Mutations in an antibody Fv against a Nocardia WXG100 protein

The target is the WXG100 family type VII secretion target from Nocardia terpenica.

Target sequence: MSDDTSPPDIGGSEAGSRFRTVRLELFEVDGAGREVMTVATAVRKQLVQAETMVSALVAEWREPAAADFESEWDAIYRHGLACVQGLHTLGELLRSVAGAFDEADAEAAAALRGTSRRTPDPDLSENPQ

Starting antibody Fv, numbered sequentially along each chain: VH: EVQLVQSGAEVKKPGASVKVSCKASGYNFTNLIVYWVRQAPGQGLEWIGEIYPSDGFANFNEKFKSRATLTVDTSTSTAYLELSSLRSEDTAVYYCARRSITPYWGQGTLVTVSS VL: DIQMTQSPSSLSASVGDRVTITCKASQNIMYLLAWFQQKPGKAPKGLIRSSSVLLSGVPSRFSGSGSGTDFTLTISSLQPEDFATYYCQQMAFFPFTFGQGTKVEIK

Predicted structure:
Amino acid sequence: MSDDTSPPDIGGSEAGSRFRTVRLELFEVDGAGREVMTVATAVRKQLVQAETMVSALVAEWREPAAADFESEWDAIYRHGLACVQGLHTLGELLRSVAGAFDEADAEAAAALRGTSRRTPDPDLSENPQ
Amino acid sequence: EVQLVQSGAEVKKPGASVKVSCKASGYNFTNLIVYWVRQAPGQGLEWIGEIYPSDGFANFNEKFKSRATLTVDTSTSTAYLELSSLRSEDTAVYYCARRSITPYWGQGTLVTVSS
Amino acid sequence: DIQMTQSPSSLSASVGDRVTITCKASQNIMYLLAWFQQKPGKAPKGLIRSSSVLLSGVPSRFSGSGSGTDFTLTISSLQPEDFATYYCQQMAFFPFTFGQGTKVEIK
Repeated sequence: MSDDTSPPDIGGSEAGSRFRTVRLELFEVDGAGREVMTVATAVRKQLVQAETMVSALVAEWREPAAADFESEWDAIYRHGLACVQGLHTLGELLRSVAGAFDEADAEAAAALRGTSRRTPDPDLSENPQ
Repeated sequence: EVQLVQSGAEVKKPGASVKVSCKASGYNFTNLIVYWVRQAPGQGLEWIGEIYPSDGFANFNEKFKSRATLTVDTSTSTAYLELSSLRSEDTAVYYCARRSITPYWGQGTLVTVSS
Repeated sequence: DIQMTQSPSSLSASVGDRVTITCKASQNIMYLLAWFQQKPGKAPKGLIRSSSVLLSGVPSRFSGSGSGTDFTLTISSLQPEDFATYYCQQMAFFPFTFGQGTKVEIK
């Protein structure tokens, strides 16, 4: 029974099944990217808030201990901010990779739908679409 | 008193490298971040990067990361910016500065890149 | 990169005037905004950090305010030594970008 079909459906062909599997993996990768960026944003907000408080404290404090504290805090803030920037970049990379694979899948799917003559009698119980 | 004294003006050809020094005195050099900013003639300020002298940890503007190197020599209390593969667009005054409640800037180093 | 847009690009004012300069960030930087003053041929001088924290040795006629994306530097009574170019800088995202500057000129 050549599907169908007809116009075309789930789980029919091996090619269609592979497309669905890849799309699920891409959805998960994109979701991981969004979550990483959310965490980076939250941590950045905390670091910036703390830097604001330290800046005000140091401006009023004139003891030698305040200079030592500012020095230690500067190191923590800059290392933390670099880490946050790295997480945000990782999140962007994950989403970019997912987008590139999704575009390739969409082009492949469009080519299959657009020219059913390209593959003689394809195994078509796949997602149309 | 705090001073940041930079090396003198440089004239370079495109493709060359330049290394600007920034000698600190009057404070504990390892305690405070040194950062670098440039200003092209008639233009605004551009942040290049920064270095923490105690451990050499550095952060860069990605625009410069492939061409810029930040180093320190704690025995001489001197920070260095090296910029390679110079282009005419790199013509600017280069400043070092320290971050603190009383920030200080070096006097600036003019780097001119011309053929 | 975070864009920092200052307004106005230049202004003319007289000694004794109240001057207001604004800086707008392209993203939320919370309070991490610094202000600098630069006179021709000189290195910049820090005025304010963390939006409103006045640096040591800066006259009290300078004040800063704002959070998020909109920030203001105010000079309550302009003095002859205040004619300069003013820059804002954000410190929440690498690279730590500057505004394009605001030139304050004598009227």

All structures and outcomes described here are computed predictions that have not been verified by measurement.

The first candidate carries L:Tyr31Phe, L:Leu32Met and L:Phe96Ala (L: and H: mark the binder's light and heavy chains, and target residues have no prefix). In this binder, the mutations greatly reduce predicted binding. In the starting design, L:Tyr31 rests on Thr52, L:Leu32 fits against Val48, Glu51 and Tyr77, and L:Phe96 lies against Arg78 and Leu81. The candidate has no reliable placement on the target, so its new contacts are unknown. Cutting a phenyl ring back to alanine plausibly leaves a cavity, although either milder mutation could also contribute. The starting design remains the baseline.

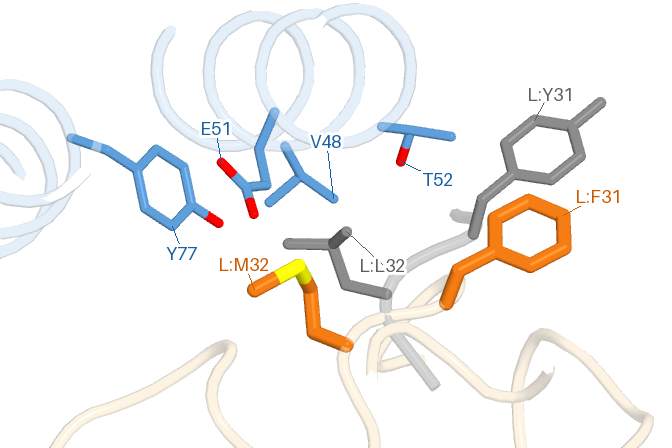
L:Leu32Met and L:Tyr31Phe are shown with target Val48, Glu51, Thr52 and Tyr77, with old side chains in gray, new ones in orange and target residues in blue. Throughout, dashed lines are the polar contacts of just the one model drawn; the text follows the consensus of the predictions, so the two can differ.

For H:Asp55Asn, L:Arg49Ile and L:Ala92Pro together, predicted binding to the target is far lower. All three original residues make polar contacts. H:Asp55 hydrogen-bonds to His79, the framework residue L:Arg49 hydrogen-bonds to Ser55 and forms a salt bridge with Glu70, and the backbone of L:Ala92 bonds to Arg44. No dependable complex emerges, but isoleucine cannot supply the polar interactions of arginine, and proline may distort CDR-L3. The baseline is unchanged.

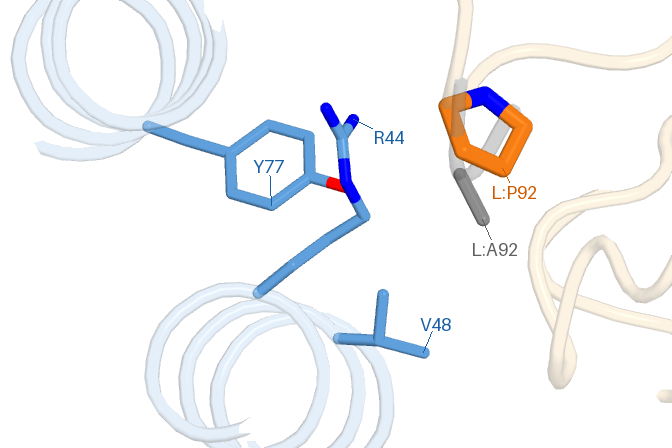
L:Ala92Pro is shown with target Arg44, Val48 and Tyr77.

The candidate with H:Tyr52Phe and L:Leu32Tyr is predicted to be strongly affinity-lowering. H:Tyr52, in CDR-H2, touches Ala75 and hydrogen-bonds to Ser71, and phenylalanine lacks its hydroxyl. In CDR-L1, tyrosine puts a long, rigid ring where leucine fits among Val48, Glu51 and Tyr77. Crowding is a reasonable guess, but the bound arrangement is too uncertain to confirm it. Neither mutation is kept.

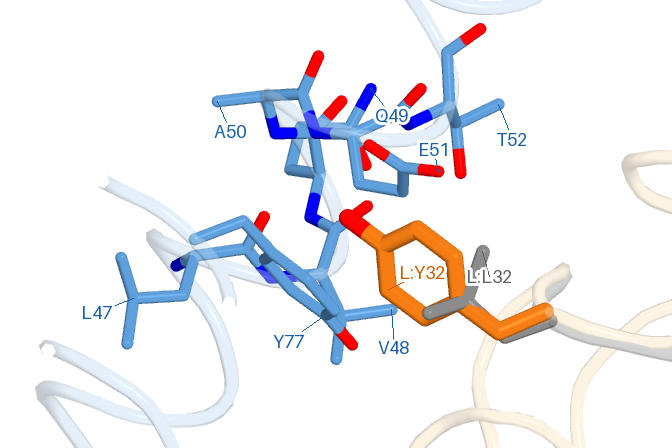
L:Leu32Tyr is overlaid on the baseline complex, near target Val48, Glu51, Thr52 and Tyr77.

Introduce H:Leu32Trp and L:Val53Ile, and the result is an improvement in predicted binding. H:Leu32, in CDR-H1, has no lasting contact with the target, whereas tryptophan reaches Ala67, Glu70 and Ser71. In CDR-L2, L:Val53 only grazes Ser55, Ala56 and Ala59, while isoleucine settles against Ser55 and Ala56. Small residues such as alanine and serine leave a helix surface accessible, and both larger side chains appear to fill unused space over it. Their separate contributions are unknown, and both enter the new baseline.

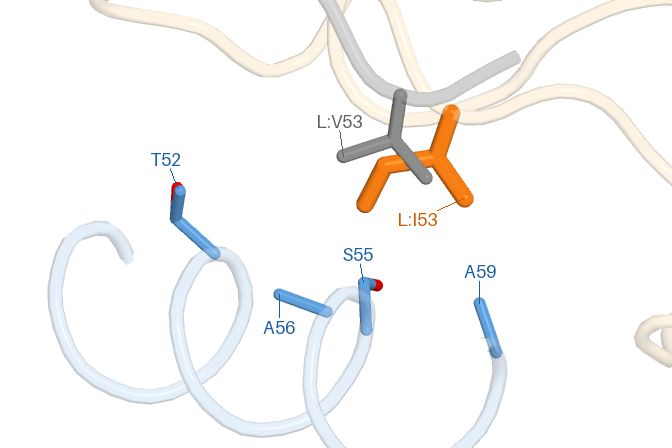
L:Val53Ile is shown with target Thr52, Ser55, Ala56 and Ala59.

Once H:Ser100Gln and L:Phe93Leu are introduced, the modelled interaction with the target weakens sharply. H:Ser100, in CDR-H3, makes only glancing contact with Glu70, and L:Phe93, in CDR-L3, lies against Arg44. An aromatic face suits the flat, charged end of arginine in a way leucine cannot match, and glutamine may need more room than serine leaves. With no trustworthy structure for this candidate, both explanations remain inferences. The baseline stands.

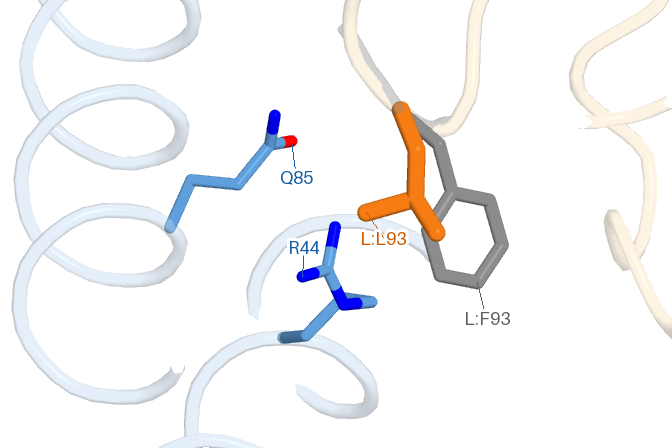
L:Phe93Leu is overlaid on the baseline complex, with target Arg44 and Gln85.

In this binder, H:Asn31Lys, H:Ile101Phe and L:Met91Tyr together boost predicted binding. H:Asn31 scarcely reaches Ser71 in the baseline, while the longer, positive lysine forms a salt bridge with Asp68. H:Phe101 keeps the contacts of isoleucine, covering Val58 and Ala59 and bonding through its backbone to Glu70, but offers a broader nonpolar face. L:Tyr91 preserves the backbone hydrogen bond to Tyr77 and adds packing against Glu51. The gain probably comes from adding contacts while preserving existing ones, though no single mutation can be credited. All three are carried forward.

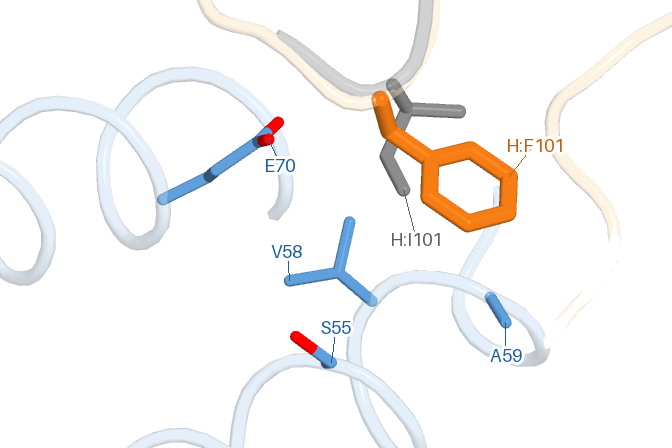
H:Ile101Phe is shown with target Ser55, Val58, Ala59 and Glu70.

For H:Ile33Thr, L:Ser50Leu and L:Phe96Ser, computed binding is lower. H:Ile33 and L:Phe96 both press against Arg78 in the baseline. Threonine merely brushes Arg78 and Asp74, and L:Ser96 holds on to neither Arg78 nor Leu81. L:Leu50 exchanges a hydrogen bond to Ser55 for packing against Thr52 and Ser55. Nearby, H:Glu50 stops packing against Arg78, and H:Arg99 moves against it while losing its salt bridge to Glu51. Stripping the nonpolar surroundings of Arg78 is a likely cost, and the mutations are dropped.

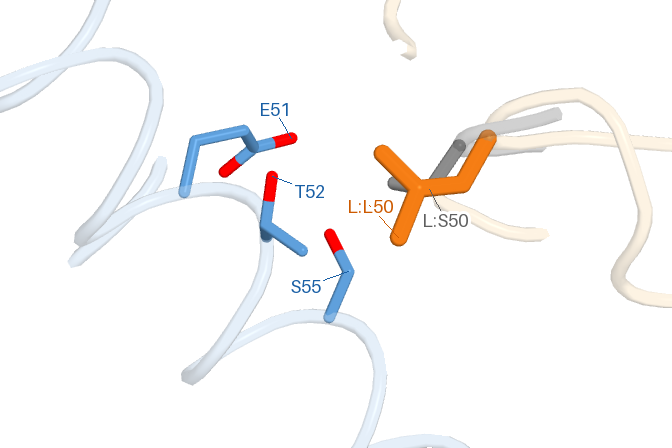
L:Ser50Leu is shown with target Glu51, Thr52 and Ser55.

The candidate with L:Phe93Asp and L:Phe96Leu is predicted to be affinity-lowering. Aspartate stays against Arg44 and gains a salt bridge to it, but the neighbouring L:Ala92 loses its backbone bond to the same arginine. Leucine at L:96 only skims Arg78 and no longer reaches Leu81. A new charge pair, which must pay for displacing water, apparently does not make up for these losses. The baseline keeps both phenylalanines.

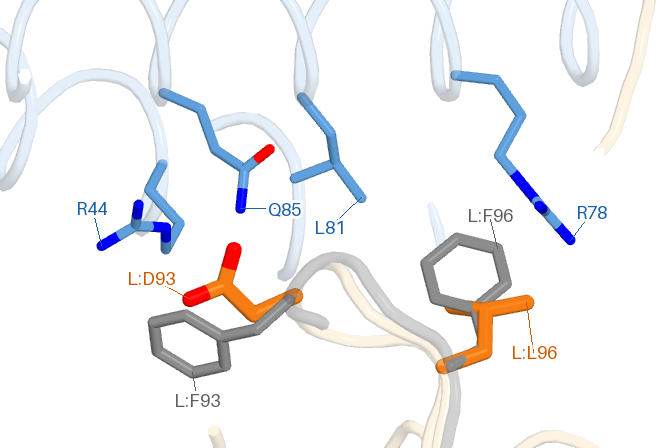
L:Phe93Asp and L:Phe96Leu are shown with target Arg44, Arg78, Leu81 and Gln85.

Introduce H:Trp32Tyr and H:Ser100Arg, and what follows is a steep decline in predicted binding. Where tryptophan spans Ala67, Glu70 and Ser71, the smaller tyrosine touches only Ser71. H:Arg100 forms a salt bridge with Asp74 but also brings its positive charge against Arg78. Meanwhile H:Arg99 gives up Glu51 and Asp74 and pairs with Glu70. Reduced packing and charge repulsion may both contribute, and neither mutation is retained.

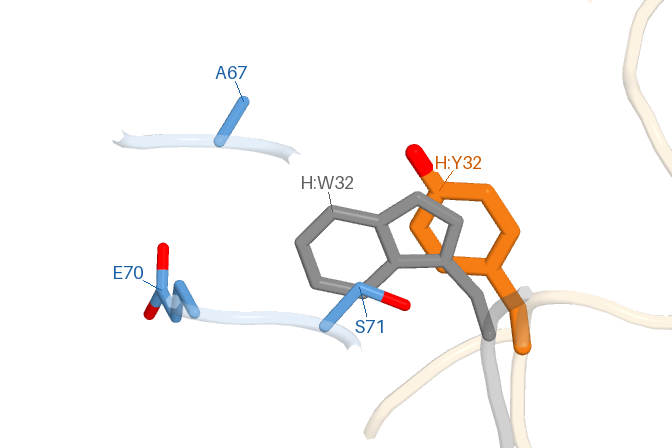
H:Trp32Tyr is shown with target Ala67, Glu70 and Ser71.

Once H:Tyr52Asp and H:Ser100Arg are introduced, the predicted interaction weakens. In the current baseline H:Tyr52 lies against Ala75 and His79, and aspartate replaces that packing with a hydrogen bond to His79. H:Arg100 again sits near Arg78, now without a salt bridge of its own, and H:Arg99 again loses Glu51 and Asp74. The repetition suggests that arginine at H:100 disturbs this part of the loop, although it is never tested alone. The baseline holds.

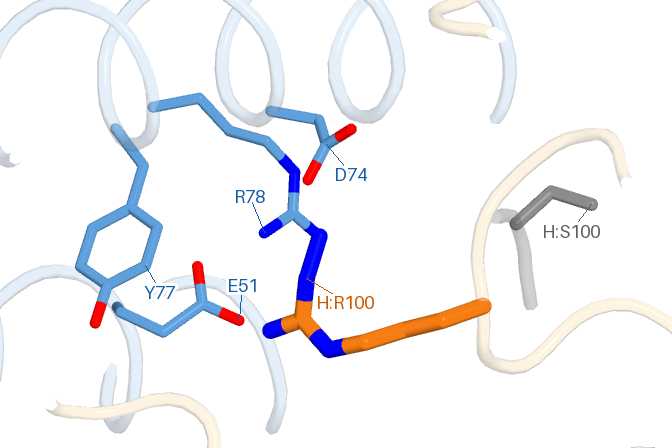
H:Ser100Arg is shown with target Glu51, Asp74, Tyr77 and Arg78, with the baseline binder overlaid on the candidate's complex.

In this binder, H:Ser100Phe with L:Phe94Trp greatly reduces expected binding. H:Phe100 gains contact with Arg78, but H:Arg99 switches from Glu51 to Glu70 and H:Trp32 loses Ala67. Tryptophan at L:94 still covers Leu81, Ala82 and Gln85, yet the backbone hydrogen bond to Gln85 disappears. Since phenylalanine is uncharged, any difficulty at H:100 may involve bulk as well as charge. Both mutations are set aside.

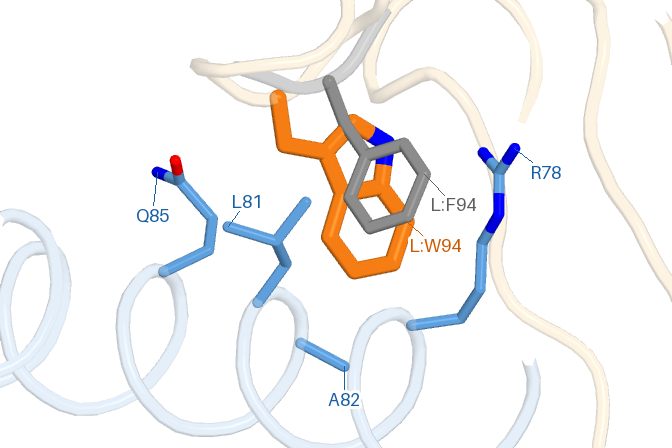
L:Phe94Trp is shown with target Arg78, Leu81, Ala82 and Gln85.

For H:Tyr52His, L:Leu32Arg and L:Phe93Lys, predicted binding is much lower. The candidate cannot be placed with confidence, so only the old contacts guide interpretation. Histidine offers a smaller ring to Ala75 and His79, arginine brings length and charge to the leucine site at Val48, Glu51 and Tyr77, and lysine puts a positive charge where phenylalanine meets Arg44. Any pairing of the new arginine with Glu51 seems insufficient to compensate. The baseline is retained.

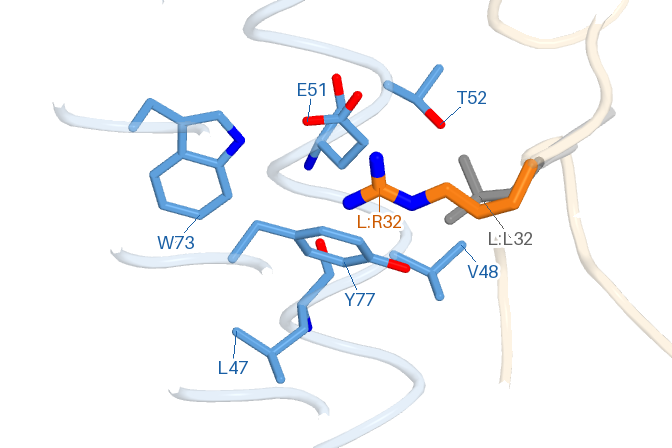
L:Leu32Arg is overlaid on the baseline complex, near target Val48, Glu51, Trp73 and Tyr77.

The candidate with L:Leu32Trp and L:Phe94Leu is modelled as strongly affinity-lowering. It too lacks a credible bound structure. Tryptophan may overfill the space beside Val48, Glu51 and Tyr77, while leucine has less surface than phenylalanine to lay across Leu81, Ala82 and Gln85. Methionine, tyrosine, arginine and tryptophan at L:32 all appear in candidates that fare badly, which suggests a preference for the compact, branched leucine, though other mutations accompany each. The baseline does not change.

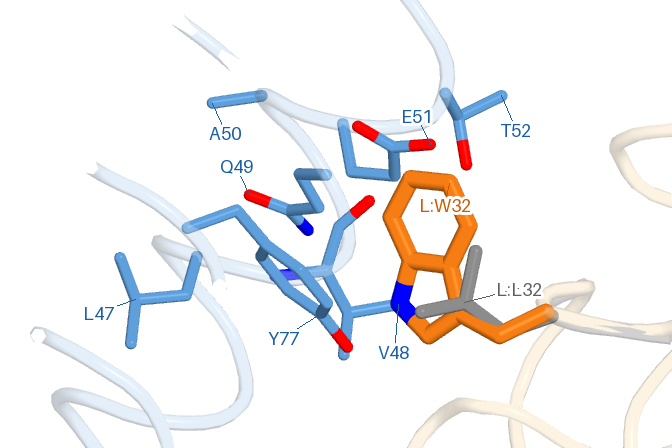
L:Leu32Trp is overlaid on the baseline complex, near target Val48, Glu51, Thr52 and Tyr77.

Introduce L:Ala92Glu and L:Phe96Gly, and the result is a decline in computed binding. Glutamate keeps the backbone bond to Arg44 and adds contact with Val48, but glycine has no side chain to offer Arg78 or Leu81. As in the candidate with serine at L:96, H:Glu50 loses its packing against Arg78 and H:Arg99 moves in. This recurrence points to the missing ring as the likelier cause. Neither mutation is carried forward.

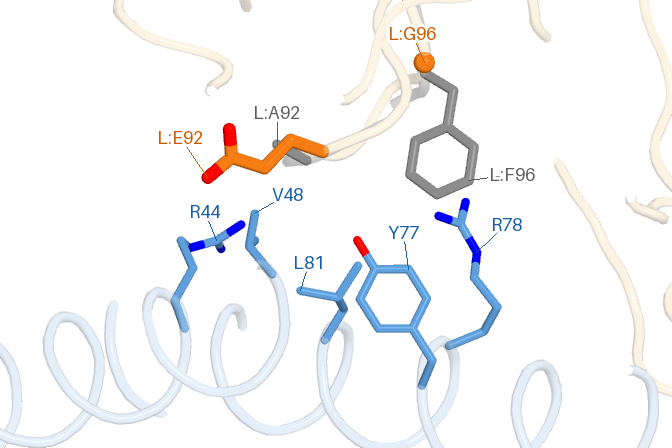
L:Ala92Glu and L:Phe96Gly are shown with target Arg44, Val48, Tyr77, Arg78 and Leu81.

Once H:Thr102Lys and L:Met30Tyr are introduced, the predicted interaction strengthens. Neither threonine nor lysine at H:102, in CDR-H3, makes a persistent contact with the target. In CDR-L1, tyrosine lies against Lys45 and Val48 just as methionine does. The contacts therefore do not explain the gain, although a stiffer ring or a longer-range effect of the added charge might play a part. Both mutations join the baseline.

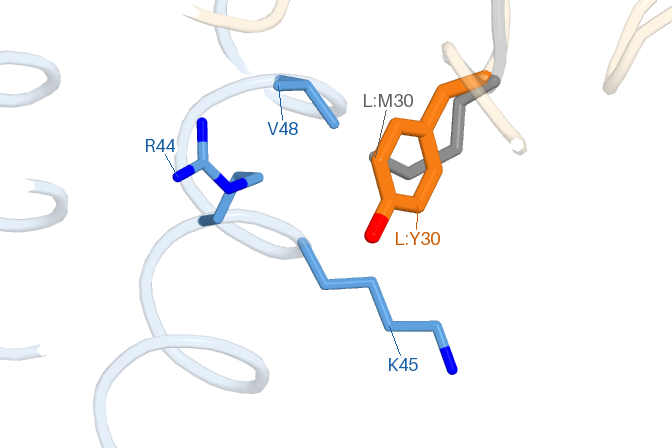
L:Met30Tyr is shown with target Arg44, Lys45 and Val48.

This candidate is the best overall. It carries H:Asn31Lys, H:Leu32Trp, H:Ile101Phe, H:Thr102Lys, L:Met30Tyr, L:Val53Ile and L:Met91Tyr. It is predicted to bind far better than the starting design, with moderate confidence in the modelled interface.

Final sequence: VH: EVQLVQSGAEVKKPGASVKVSCKASGYNFTKWIVYWVRQAPGQGLEWIGEIYPSDGFANFNEKFKSRATLTVDTSTSTAYLELSSLRSEDTAVYYCARRSFKPYWGQGTLVTVSS VL: DIQMTQSPSSLSASVGDRVTITCKASQNIYYLLAWFQQKPGKAPKGLIRSSSILLSGVPSRFSGSGSGTDFTLTISSLQPEDFATYYCQQYAFFPFTFGQGTKVEIK

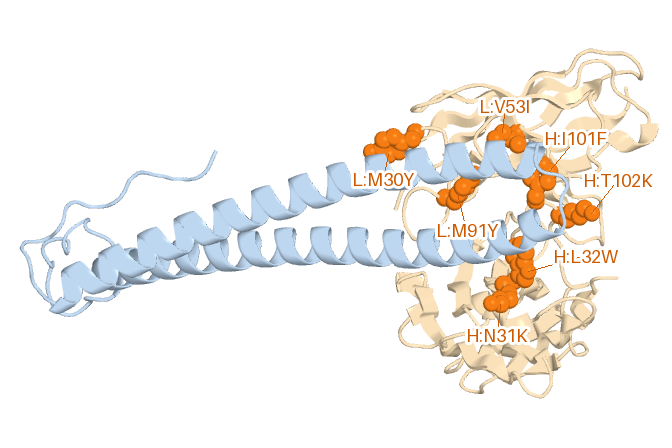
The whole final complex is shown with the target in pale blue, the binder in pale orange and the side chains that differ from the start as orange spheres.

Against this helical surface, the predictions favor a binder that surrounds Arg78 with nonpolar side chains and an opposite charge, supplied here by H:Ile33, L:Phe96 and H:Glu50. Every candidate that shrinks L:Phe96 fares worse. They also favor leucine at L:32 against Val48, Glu51 and Tyr77, and aromatic rings along the helices: L:Phe93 on Arg44, L:Phe94 on Leu81, Ala82 and Gln85, and H:Tyr52 and H:Phe57 around His79. Polar support comes from L:Arg49 with Glu51, Ser55 and Glu70, from L:Ser50 with Ser55, from H:Asp55 with His79, and from the CDR-L3 backbone with Arg44, Tyr77 and Gln85.

The predicted gains accompany larger side chains that extend or preserve packing: tryptophan at H:32 over Ala67, Glu70 and Ser71, isoleucine at L:53 over Ser55 and Ala56, phenylalanine at H:101 over Val58 and Ala59, and tyrosines at L:30 and L:91. Lysine at H:31 finds an acidic partner, Asp68 at first and Glu72 in the final complex.

The predictions argue against longer or bulkier residues at L:32 and H:100, added positive charge beside Arg44 or Arg78, and trading aromatic packing for an isolated polar contact. The salt bridges of H:Arg99 are a poor guide, since they are lost in several poorer candidates but are also absent from the final complex. Because every candidate combines mutations, each preference for a single position remains an inference.